# Substitutions in an Antibody Fv Modelled against OsmY

## The Starting Complex

The target was the osmotically-inducible protein OsmY from an unclassified *Dyella*, and the sequence used may be one domain of it. The binder was an antibody Fv, a paired heavy-chain and light-chain variable domain. All structures and all binding outcomes described here were computed; none was measured in an assay.

Target sequence: MKPSQRGPRDEPGDPAGHAGEQGPRRAQPDDEDILHTICERLAGDADVDASEIDVSVRDGRVLLAGMVPSRQTRRDAEAIAESARGVHEVENRLKVESEDTPPF

Starting design, heavy chain then light chain: VH: EVQLVESGPGLVQPSQSLSITCTVSGFYVFSYRMHWVRQSPGKGLEWLGVIGIFGKTHYNAAFISRLSITKDNSKSQVFFKMNSLQPNDTAVYYCDRQEFPGLPSDYWGQGTLVTVSA VL: DVLMTQSPLSLPVSLGDQASISCRSSQTLLDSDGDNLLEWYLQKPGQSPKLLIYKASNLEYGVPDRFSGSGSGTDFTLKISRVEAEDLGVYYCFQRFSRIHTFGGGTKLEIK

Computed backbone of the complex, before any changes:
Amino acid sequence: MKPSQRGPRDEPGDPAGHAGEQGPRRAQPDDEDILHTICERLAGDADVDASEIDVSVRDGRVLLAGMVPSRQTRRDAEAIAESARGVHEVENRLKVESEDTPPF
Amino acid sequence: EVQLVESGPGLVQPSQSLSITCTVSGFYVFSYRMHWVRQSPGKGLEWLGVIGIFGKTHYNAAFISRLSITKDNSKSQVFFKMNSLQPNDTAVYYCDRQEFPGLPSDYWGQGTLVTVSA
Amino acid sequence: DVLMTQSPLSLPVSLGDQASISCRSSQTLLDSDGDNLLEWYLQKPGQSPKLLIYKASNLEYGVPDRFSGSGSGTDFTLKISRVEAEDLGVYYCFQRFSRIHTFGGGTKLEIK
């Protein structure tokens, strides 16, 4: 039996949240830092053509959109996004250019 | 605090080039799509182009032959250059930030008026 | 390019009236994810455009709920249930469905 512990503690944040609470156990990057990291890694990867990729991050949830040249690139971009500290989920909406052409 | 500030020449002679700088603060410009829009006095809004996270650009077809958008991530600046200005290019020019494709721009500069003398 | 046609060009109102503005696109704005990639902006004299509605019907943060957007595909409507003085200005629809984005021609909401 493996308890999934996302639920109760990950429910909507306490609105009484204290402004000075970030620091303690929270060496967590915020969404802007996560976004920056993902973009740097995508730009630096020799095998990923990221020129038409767009990235959004909200509450550690990453959305990938745009166009990539292959399914391998789509998978590699997702893996890069998942590797960033603070990422909880990646939603991959990338479209593959080769699949938009007639088969030969 | 997110801010975008356009800085341009104000007055331009016909056939000259226009250069406008959008200086941003409160966010990393390399992490967002940056758009340019203009509004002619007494006319409507026109979308001019965009520069993406990794530097890819797309331009309005009516302007593609004379428009160049670039950026310098280290200076937090986006650059707009348009050649061969004519009097009907008189407009207020805006930069704006887009969070993600399909979503709207969330922050706009105040705009800079560029007048092309007749 | 996607042509965006607004009507009316000018809409004179009394304060408290309902106002309705139409926008039509030359092709569908409905994307493969089921979103209509249409926005509504208000521009007041001397100010930058302010977003009111995105994805045809979603109200932007801080925008009063007297504004609403509706429509799908090629036909879209912005409504103001009770016009206030702060609502006066020029309204634009805008599509970001294509890589080349376009604005409508504008509708001036003004006191009759």

Residues were numbered sequentially along each chain, not by an antibody scheme. The model did not place the starting Fv on OsmY with any confidence, so its contacts could not be described reliably. Substitutions were introduced into the best design so far, the incumbent, and a mutant replaced the incumbent only when its predicted binding was better. The starting design was the first incumbent.

## The Heavy-Chain Loops

The first mutant carried heavy-chain phenylalanine 30 to methionine, in the first heavy-chain loop. With no trustworthy starting pose, the old residue could not be assigned a partner. The model predicted that the complex would form more readily after this substitution, and the mutant became the incumbent. Met30 now lay against target Cys39 and Glu40 on a helix. Methionine is flexible as well as hydrophobic, which may have suited this surface, but without an earlier pose the comparison remained loose.

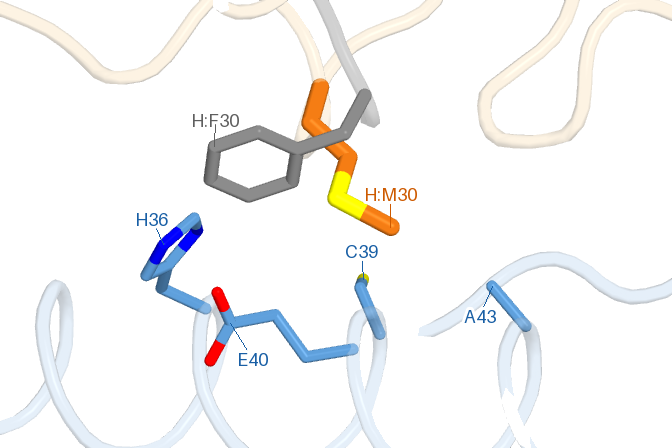
Heavy-chain phenylalanine 30 to methionine, with the old side chain in gray, the new one in orange and target His36, Cys39, Glu40 and Ala43 in blue. Each close-up shows one of several predicted models, with close polar atoms joined by dashes; the text goes by what most predictions agree on, which may be fewer bonds.

The next mutant combined heavy-chain histidine 58 to tyrosine, in the second loop, with proline 101 to valine, in the third. His58 had made only marginal contact with target Glu52, while Pro101 had rested on target Asp54. According to the prediction, the double mutant bound the target far better than the incumbent, and it was carried forward. Tyr58 hydrogen-bonded to Glu52, and Val101 kept its packing on Asp54 while adding a backbone hydrogen bond to it. The pose also shifted: heavy-chain Tyr28 gained a hydrogen bond to target Asp33, and Lys56 lost its packing on Glu52. The added polar contacts probably helped, but the two substitutions were not separated.

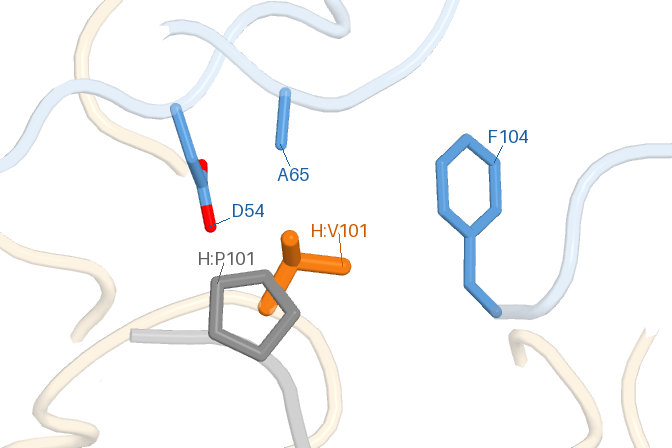
Heavy-chain proline 101 to valine, shown with target Asp54, Ala65 and Phe104.

## Target Glu52 and the Light-Chain Side

Heavy-chain tyrosine 58 to arginine was then paired with light-chain phenylalanine 97 to leucine, in the third light-chain loop. Tyr58 had hydrogen-bonded to target Glu52; Phe97 had only grazed target Pro103 and Phe104. In terms of predicted binding, the pair was a step backward from the incumbent, which was retained. Neither new side chain held a stable contact, even though arginine's positive charge might have been expected to suit Glu52. Light-chain Asp33 also lost its salt bridge with target Lys95. These combined losses plausibly explained the result, without assigning it to either substitution.

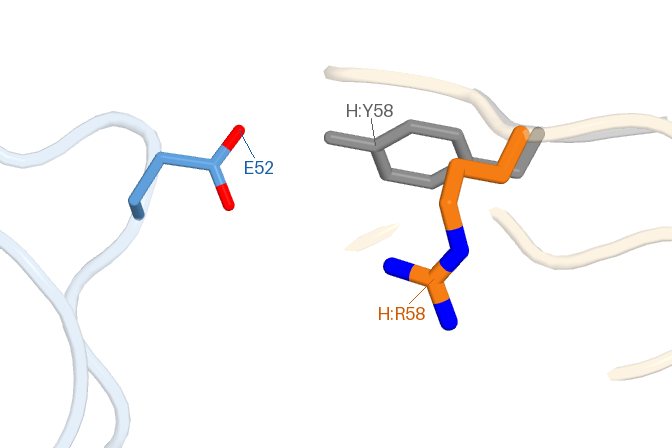
Heavy-chain tyrosine 58 to arginine, shown beside target Glu52.

Light-chain arginine 99 to lysine altered a residue of the third light-chain loop that had packed against target Phe104. The complex was predicted to form about as readily as before, and the incumbent stayed in place. In a shifted pose, Lys99 formed a salt bridge with target Glu52. Both side chains are long and positively charged, which may be why the exchange was tolerated.

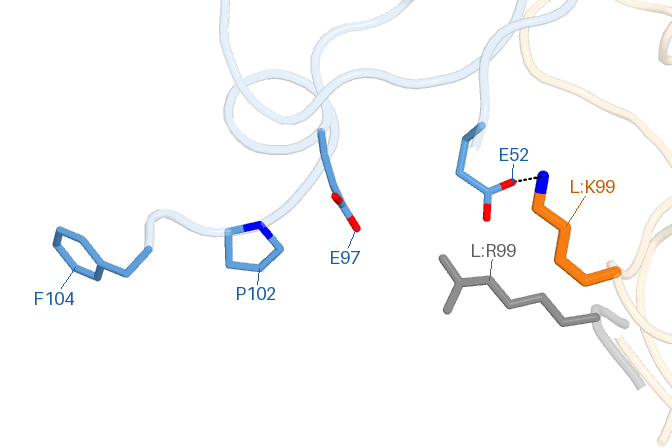
Light-chain arginine 99 to lysine, with target Glu52, Glu97, Pro102 and Phe104.

Heavy-chain glycine 52 to leucine placed a side chain in the second heavy-chain loop where there had been none, and where no lasting target contact had been seen. According to the prediction, this mutant bound the target better than the incumbent, and it became the new one. Leu52 packed against target Glu52, and heavy-chain Lys56 packed there too. The likely reason was the extra surface that leucine offered and glycine lacked.

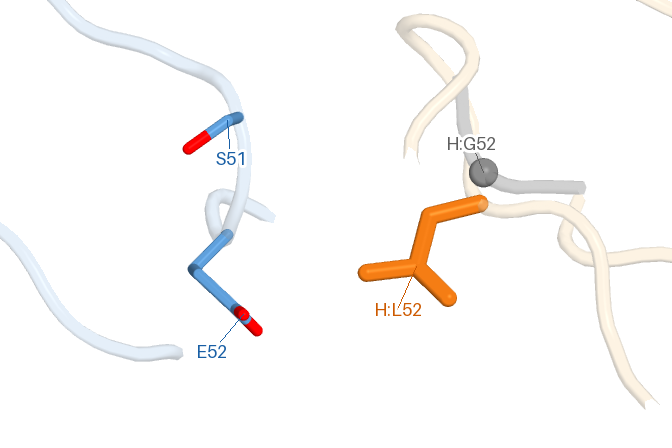
Heavy-chain glycine 52 to leucine, with target Ser51 and Glu52.

## From the Third Heavy-Chain Loop Back to the First

Heavy-chain proline 104 to tyrosine changed a third-loop residue without a stable target contact. In terms of predicted binding, it was neither a gain nor a loss relative to the incumbent, which was kept. Tyr104 found no stable partner either, but the pose moved. Heavy-chain Arg33 gained a hydrogen bond to the backbone of target Glu52, light-chain Asp31 a salt bridge with Lys95, and light-chain Phe97 packing on Pro102. In exchange, the first heavy-chain loop lost Tyr28's backbone hydrogen bond and Tyr32's hydrogen bond, both to target Glu32, and Met30's packing on Glu40. These changes may have offset one another.

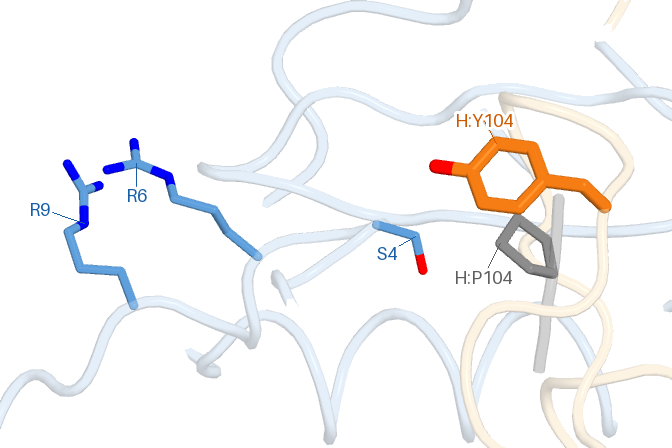
Heavy-chain proline 104 to tyrosine, with target Ser4, Arg6 and Arg9 drawn nearby.

Heavy-chain tyrosine 28 to asparagine replaced a well-connected residue of the first loop. Tyr28 had packed on target Glu32 and His36, hydrogen-bonded to Asp33, and made a backbone hydrogen bond to Glu32. The model predicted that the complex would form less readily, and the incumbent remained. Asn28 only brushed Glu32 and His36. Contacts from heavy-chain Tyr32 to Glu32, heavy-chain Ile53 to Cys39 and light-chain Ser32 to Lys95 also disappeared, while light-chain Arg99 gained packing on Pro103. Asparagine's smaller, non-aromatic side chain probably could not replace the tyrosine's packing.

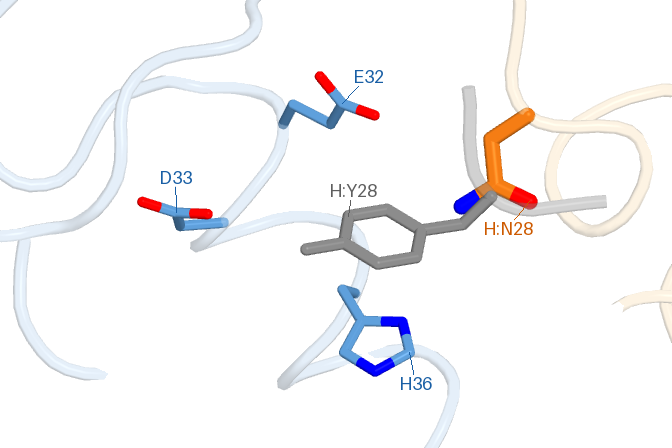
Heavy-chain tyrosine 28 to asparagine, with target Glu32, Asp33 and His36.

A further mutant joined heavy-chain tyrosine 28 to serine with light-chain aspartate 33 to asparagine, in the first light-chain loop. Tyr28 had the contacts just described, and Asp33 had formed a salt bridge with target Lys95. According to the prediction, this mutant bound the target worse than the incumbent, which was again retained. Ser28 made no lasting contact, and Asn33 kept only a hydrogen bond to Lys95. Several first-loop contacts to Glu32, Leu35 and Glu40 were lost, whereas heavy-chain Arg33 gained a hydrogen bond to the backbone of Glu52 and Val101 gained packing on Gly66. Serine's small size and asparagine's lack of charge may both have contributed; their shares could not be separated.

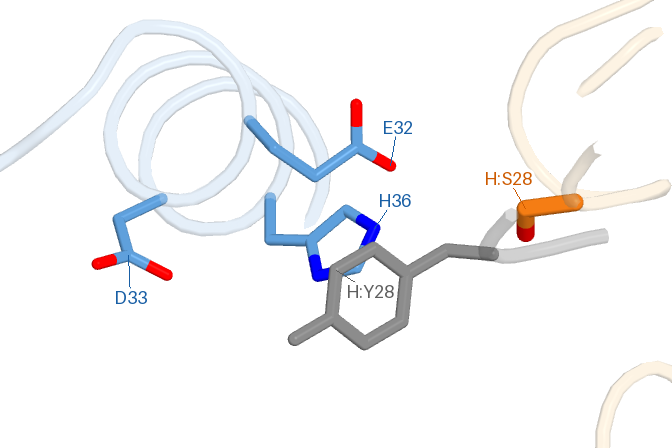
Heavy-chain tyrosine 28 to serine, with target Glu32, Asp33 and His36.

## The Third Loops of Both Chains

Light-chain phenylalanine 97 to valine altered a side chain with no lasting contact in the incumbent. In terms of predicted binding, it was neither an improvement nor a setback, and the incumbent stood. Val97 also lacked a stable partner. The pose shifted, and heavy-chain Glu99 formed a salt bridge with target Arg9. Since neither side chain was engaged, the similar outcome was unsurprising.

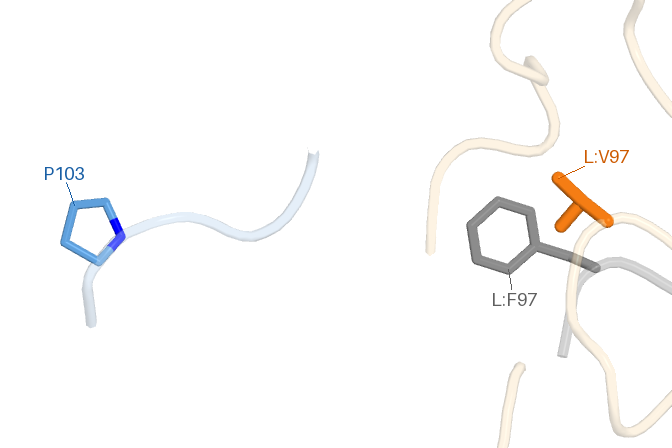
Light-chain phenylalanine 97 to valine, with target Pro103.

Heavy-chain leucine 103 to aspartate introduced a negative charge at a third-loop position that had not touched the target steadily. The complex was predicted to form far less readily, and the substitution was not carried forward. Asp103 made no stable contact, and although the pose moved, the listed contacts did not explain so large a loss.

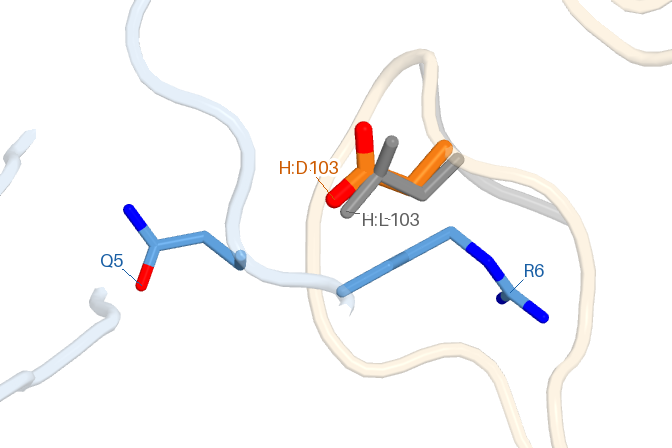
Heavy-chain leucine 103 to aspartate, with target Gln5 and Arg6.

Heavy-chain phenylalanine 100 to lysine affected the third loop where it met the target's strands. Phe100 had packed across Asp54, Val55, Ser56, Leu63 and Ala65. According to the prediction, the lysine mutant bound far worse than the incumbent, which was kept. Lys100 made only slight contact with Ser56 and Leu63, and Val101 lost its backbone hydrogen bond to Asp54. Heavy-chain Tyr107 gained packing on Gln5. The loss of Phe100's broad packing was the likeliest reason.

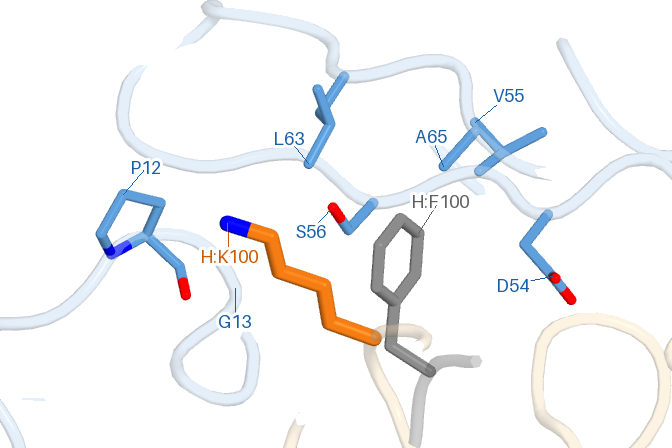
Heavy-chain phenylalanine 100 to lysine, with target Pro12, Gly13, Asp54, Val55, Ser56, Leu63 and Ala65.

The following mutant combined heavy-chain glutamate 99 to histidine with phenylalanine 100 to methionine. Glu99 had formed a salt bridge with target Arg6, and Phe100 had covered the same strand surface as before. In terms of predicted binding, the pair brought neither gain nor loss, and the incumbent was unchanged. His99 hydrogen-bonded to the backbone of Gly13 and packed on Gly13 and Ser56, while Met100 packed on all the residues Phe100 had covered. Methionine's hydrophobic side chain probably preserved that packing, although the effects of the two changes were not isolated.

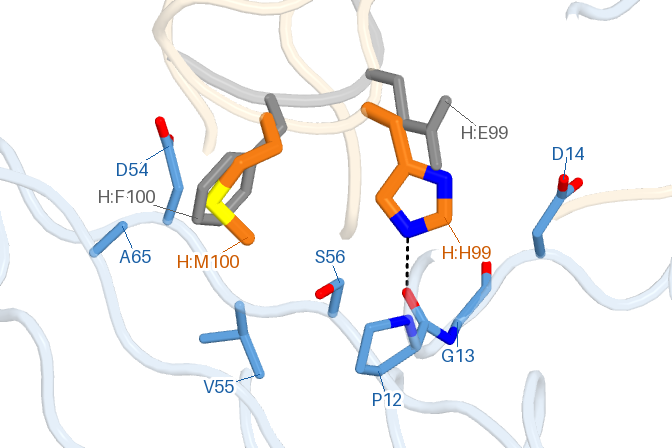
Heavy-chain phenylalanine 100 to methionine and glutamate 99 to histidine, with target Pro12, Gly13, Asp14, Asp54, Val55, Ser56 and Ala65.

## The Heavy-Chain Loops Revisited

Heavy-chain glycine 26 to proline lay in the first loop, at a position without a stable target contact. The complex was predicted to form less readily, so the incumbent was retained. Pro26 did not engage the target either. The pose shifted, but the contacts gave no clear cause.

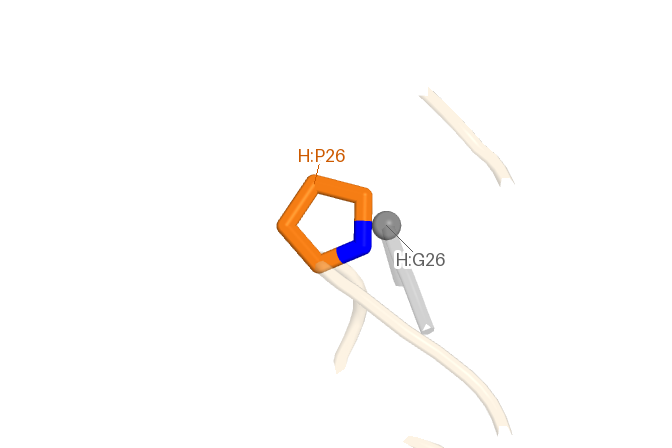
Heavy-chain glycine 26 to proline, with no target residue close enough to be drawn.

Heavy-chain serine 31 to glycine was combined with leucine 103 to alanine. Ser31 had packed on target Leu35, and Leu103 had no stable partner. According to the prediction, the double mutant bound better than the incumbent and replaced it. Gly31 only skimmed Leu35 and Val55, and Ala103 remained unengaged. Elsewhere, Phe54 gained packing on Ile53, and Glu99 packed on and hydrogen-bonded to Ser56. Tyr28 and Tyr32 lost their hydrogen bonds to Glu32, the former a backbone one, and Met30 left Glu40. The new contacts may have outweighed these losses, but neither substitution could be credited alone.

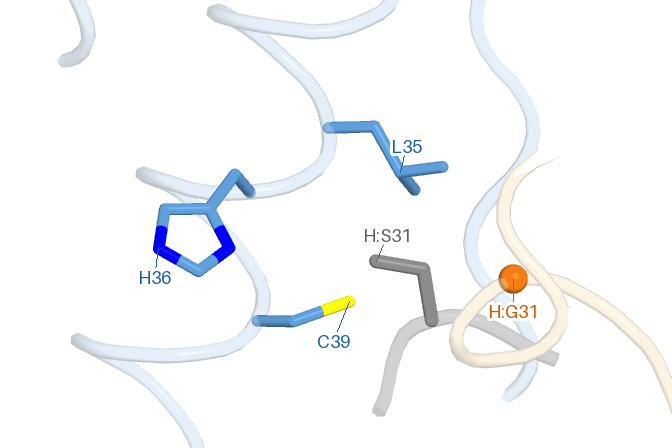
Heavy-chain serine 31 to glycine, with target Leu35, His36 and Cys39.

Heavy-chain tyrosine 58 to methionine removed a side chain that had packed on and hydrogen-bonded to target Glu52. In terms of predicted binding, it was level with the incumbent, which was kept. Met58 scarcely met Glu52. Tyr28 gained a hydrogen bond to His36 as Met30 lost its packing there. The tyrosine's local contacts were therefore apparently not essential in this setting.

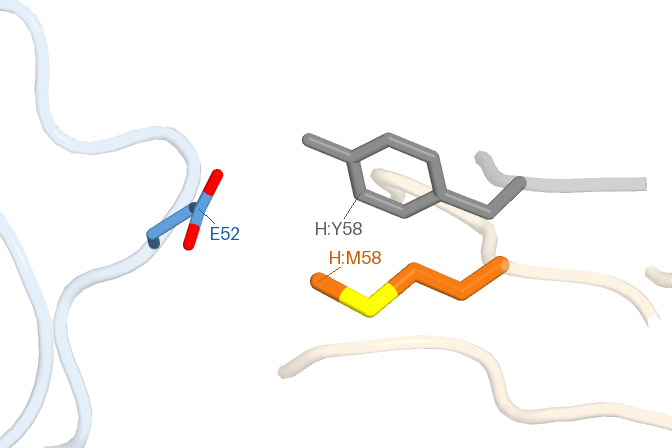
Heavy-chain tyrosine 58 to methionine, with target Glu52.

Heavy-chain phenylalanine 100 to arginine returned to the strand surface, where Phe100 now packed on Asp54, Leu63 and Ala65. The complex was predicted to form about as readily as the incumbent, which again remained. Arg100 packed on the same residues but lay near the like-charged target Arg93, while Lys56 gained packing on Ser51. Retained packing probably explained the tolerance.

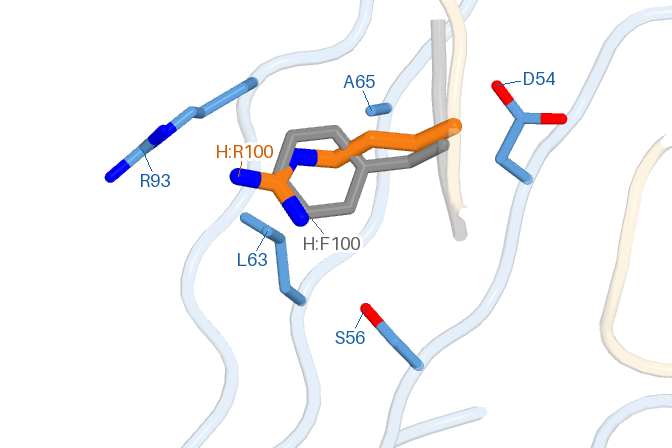
Heavy-chain phenylalanine 100 to arginine, with target Asp54, Ser56, Leu63, Ala65 and Arg93.

## The Best Design and What the Target Favoured

The best design overall was the mutant that had joined glycine 31 and alanine 103 to the earlier heavy-chain changes: methionine 30, leucine 52, tyrosine 58 and valine 101. It was predicted to bind far better than the starting design, and its modelled interface was confident.

Final design, heavy chain then light chain: VH: EVQLVESGPGLVQPSQSLSITCTVSGFYVMGYRMHWVRQSPGKGLEWLGVILIFGKTYYNAAFISRLSITKDNSKSQVFFKMNSLQPNDTAVYYCDRQEFVGAPSDYWGQGTLVTVSA VL: DVLMTQSPLSLPVSLGDQASISCRSSQTLLDSDGDNLLEWYLQKPGQSPKLLIYKASNLEYGVPDRFSGSGSGTDFTLKISRVEAEDLGVYYCFQRFSRIHTFGGGTKLEIK

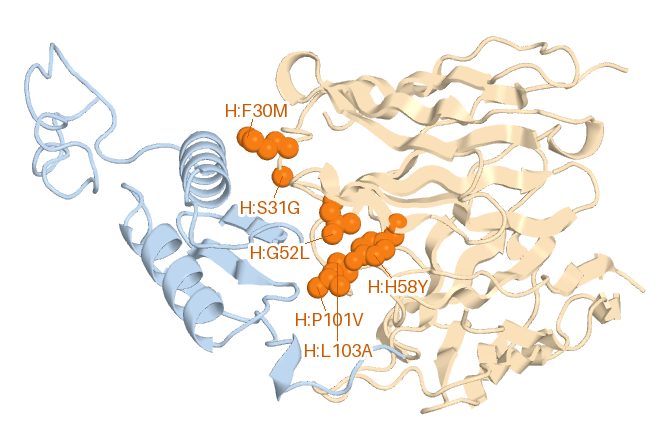
The whole final complex, with the target in pale blue, the binder in pale orange and the side chains that differ from the start as orange spheres.

The predictions favoured a mainly heavy-chain interface. In the first loop, they favoured a large aromatic residue at 28, where tyrosine met Glu32; asparagine was worse alone, and serine was worse alongside a light-chain change. Methionine at 30 suited the helix near His36 and Cys39. In the second loop, leucine was favoured over glycine at 52, and Phe54 packed along Cys39, Leu42, Ala43, Ala50 and Ile53, though 54 was never varied. Tyrosine or methionine served at 58, whereas arginine was disfavoured only in combination with another change.

At 100, the strand surface called for a side chain that kept its packing. Phenylalanine and arginine did so, as did methionine in a double mutant; lysine did not. Valine at 101 made a backbone hydrogen bond to Asp54, but its benefit was never separated from that of tyrosine 58.

Charge pairing completed the picture: heavy-chain Arg33 with Asp54, heavy-chain Lys56 and light-chain Arg99 with Glu52, and light-chain Asp33 with Lys95. Of these, only 99 was tested alone, and lysine served as well there. The predictions also advised against aspartate at heavy-chain 103 and proline at 26, although neither position touched the target steadily and the reasons remained unclear.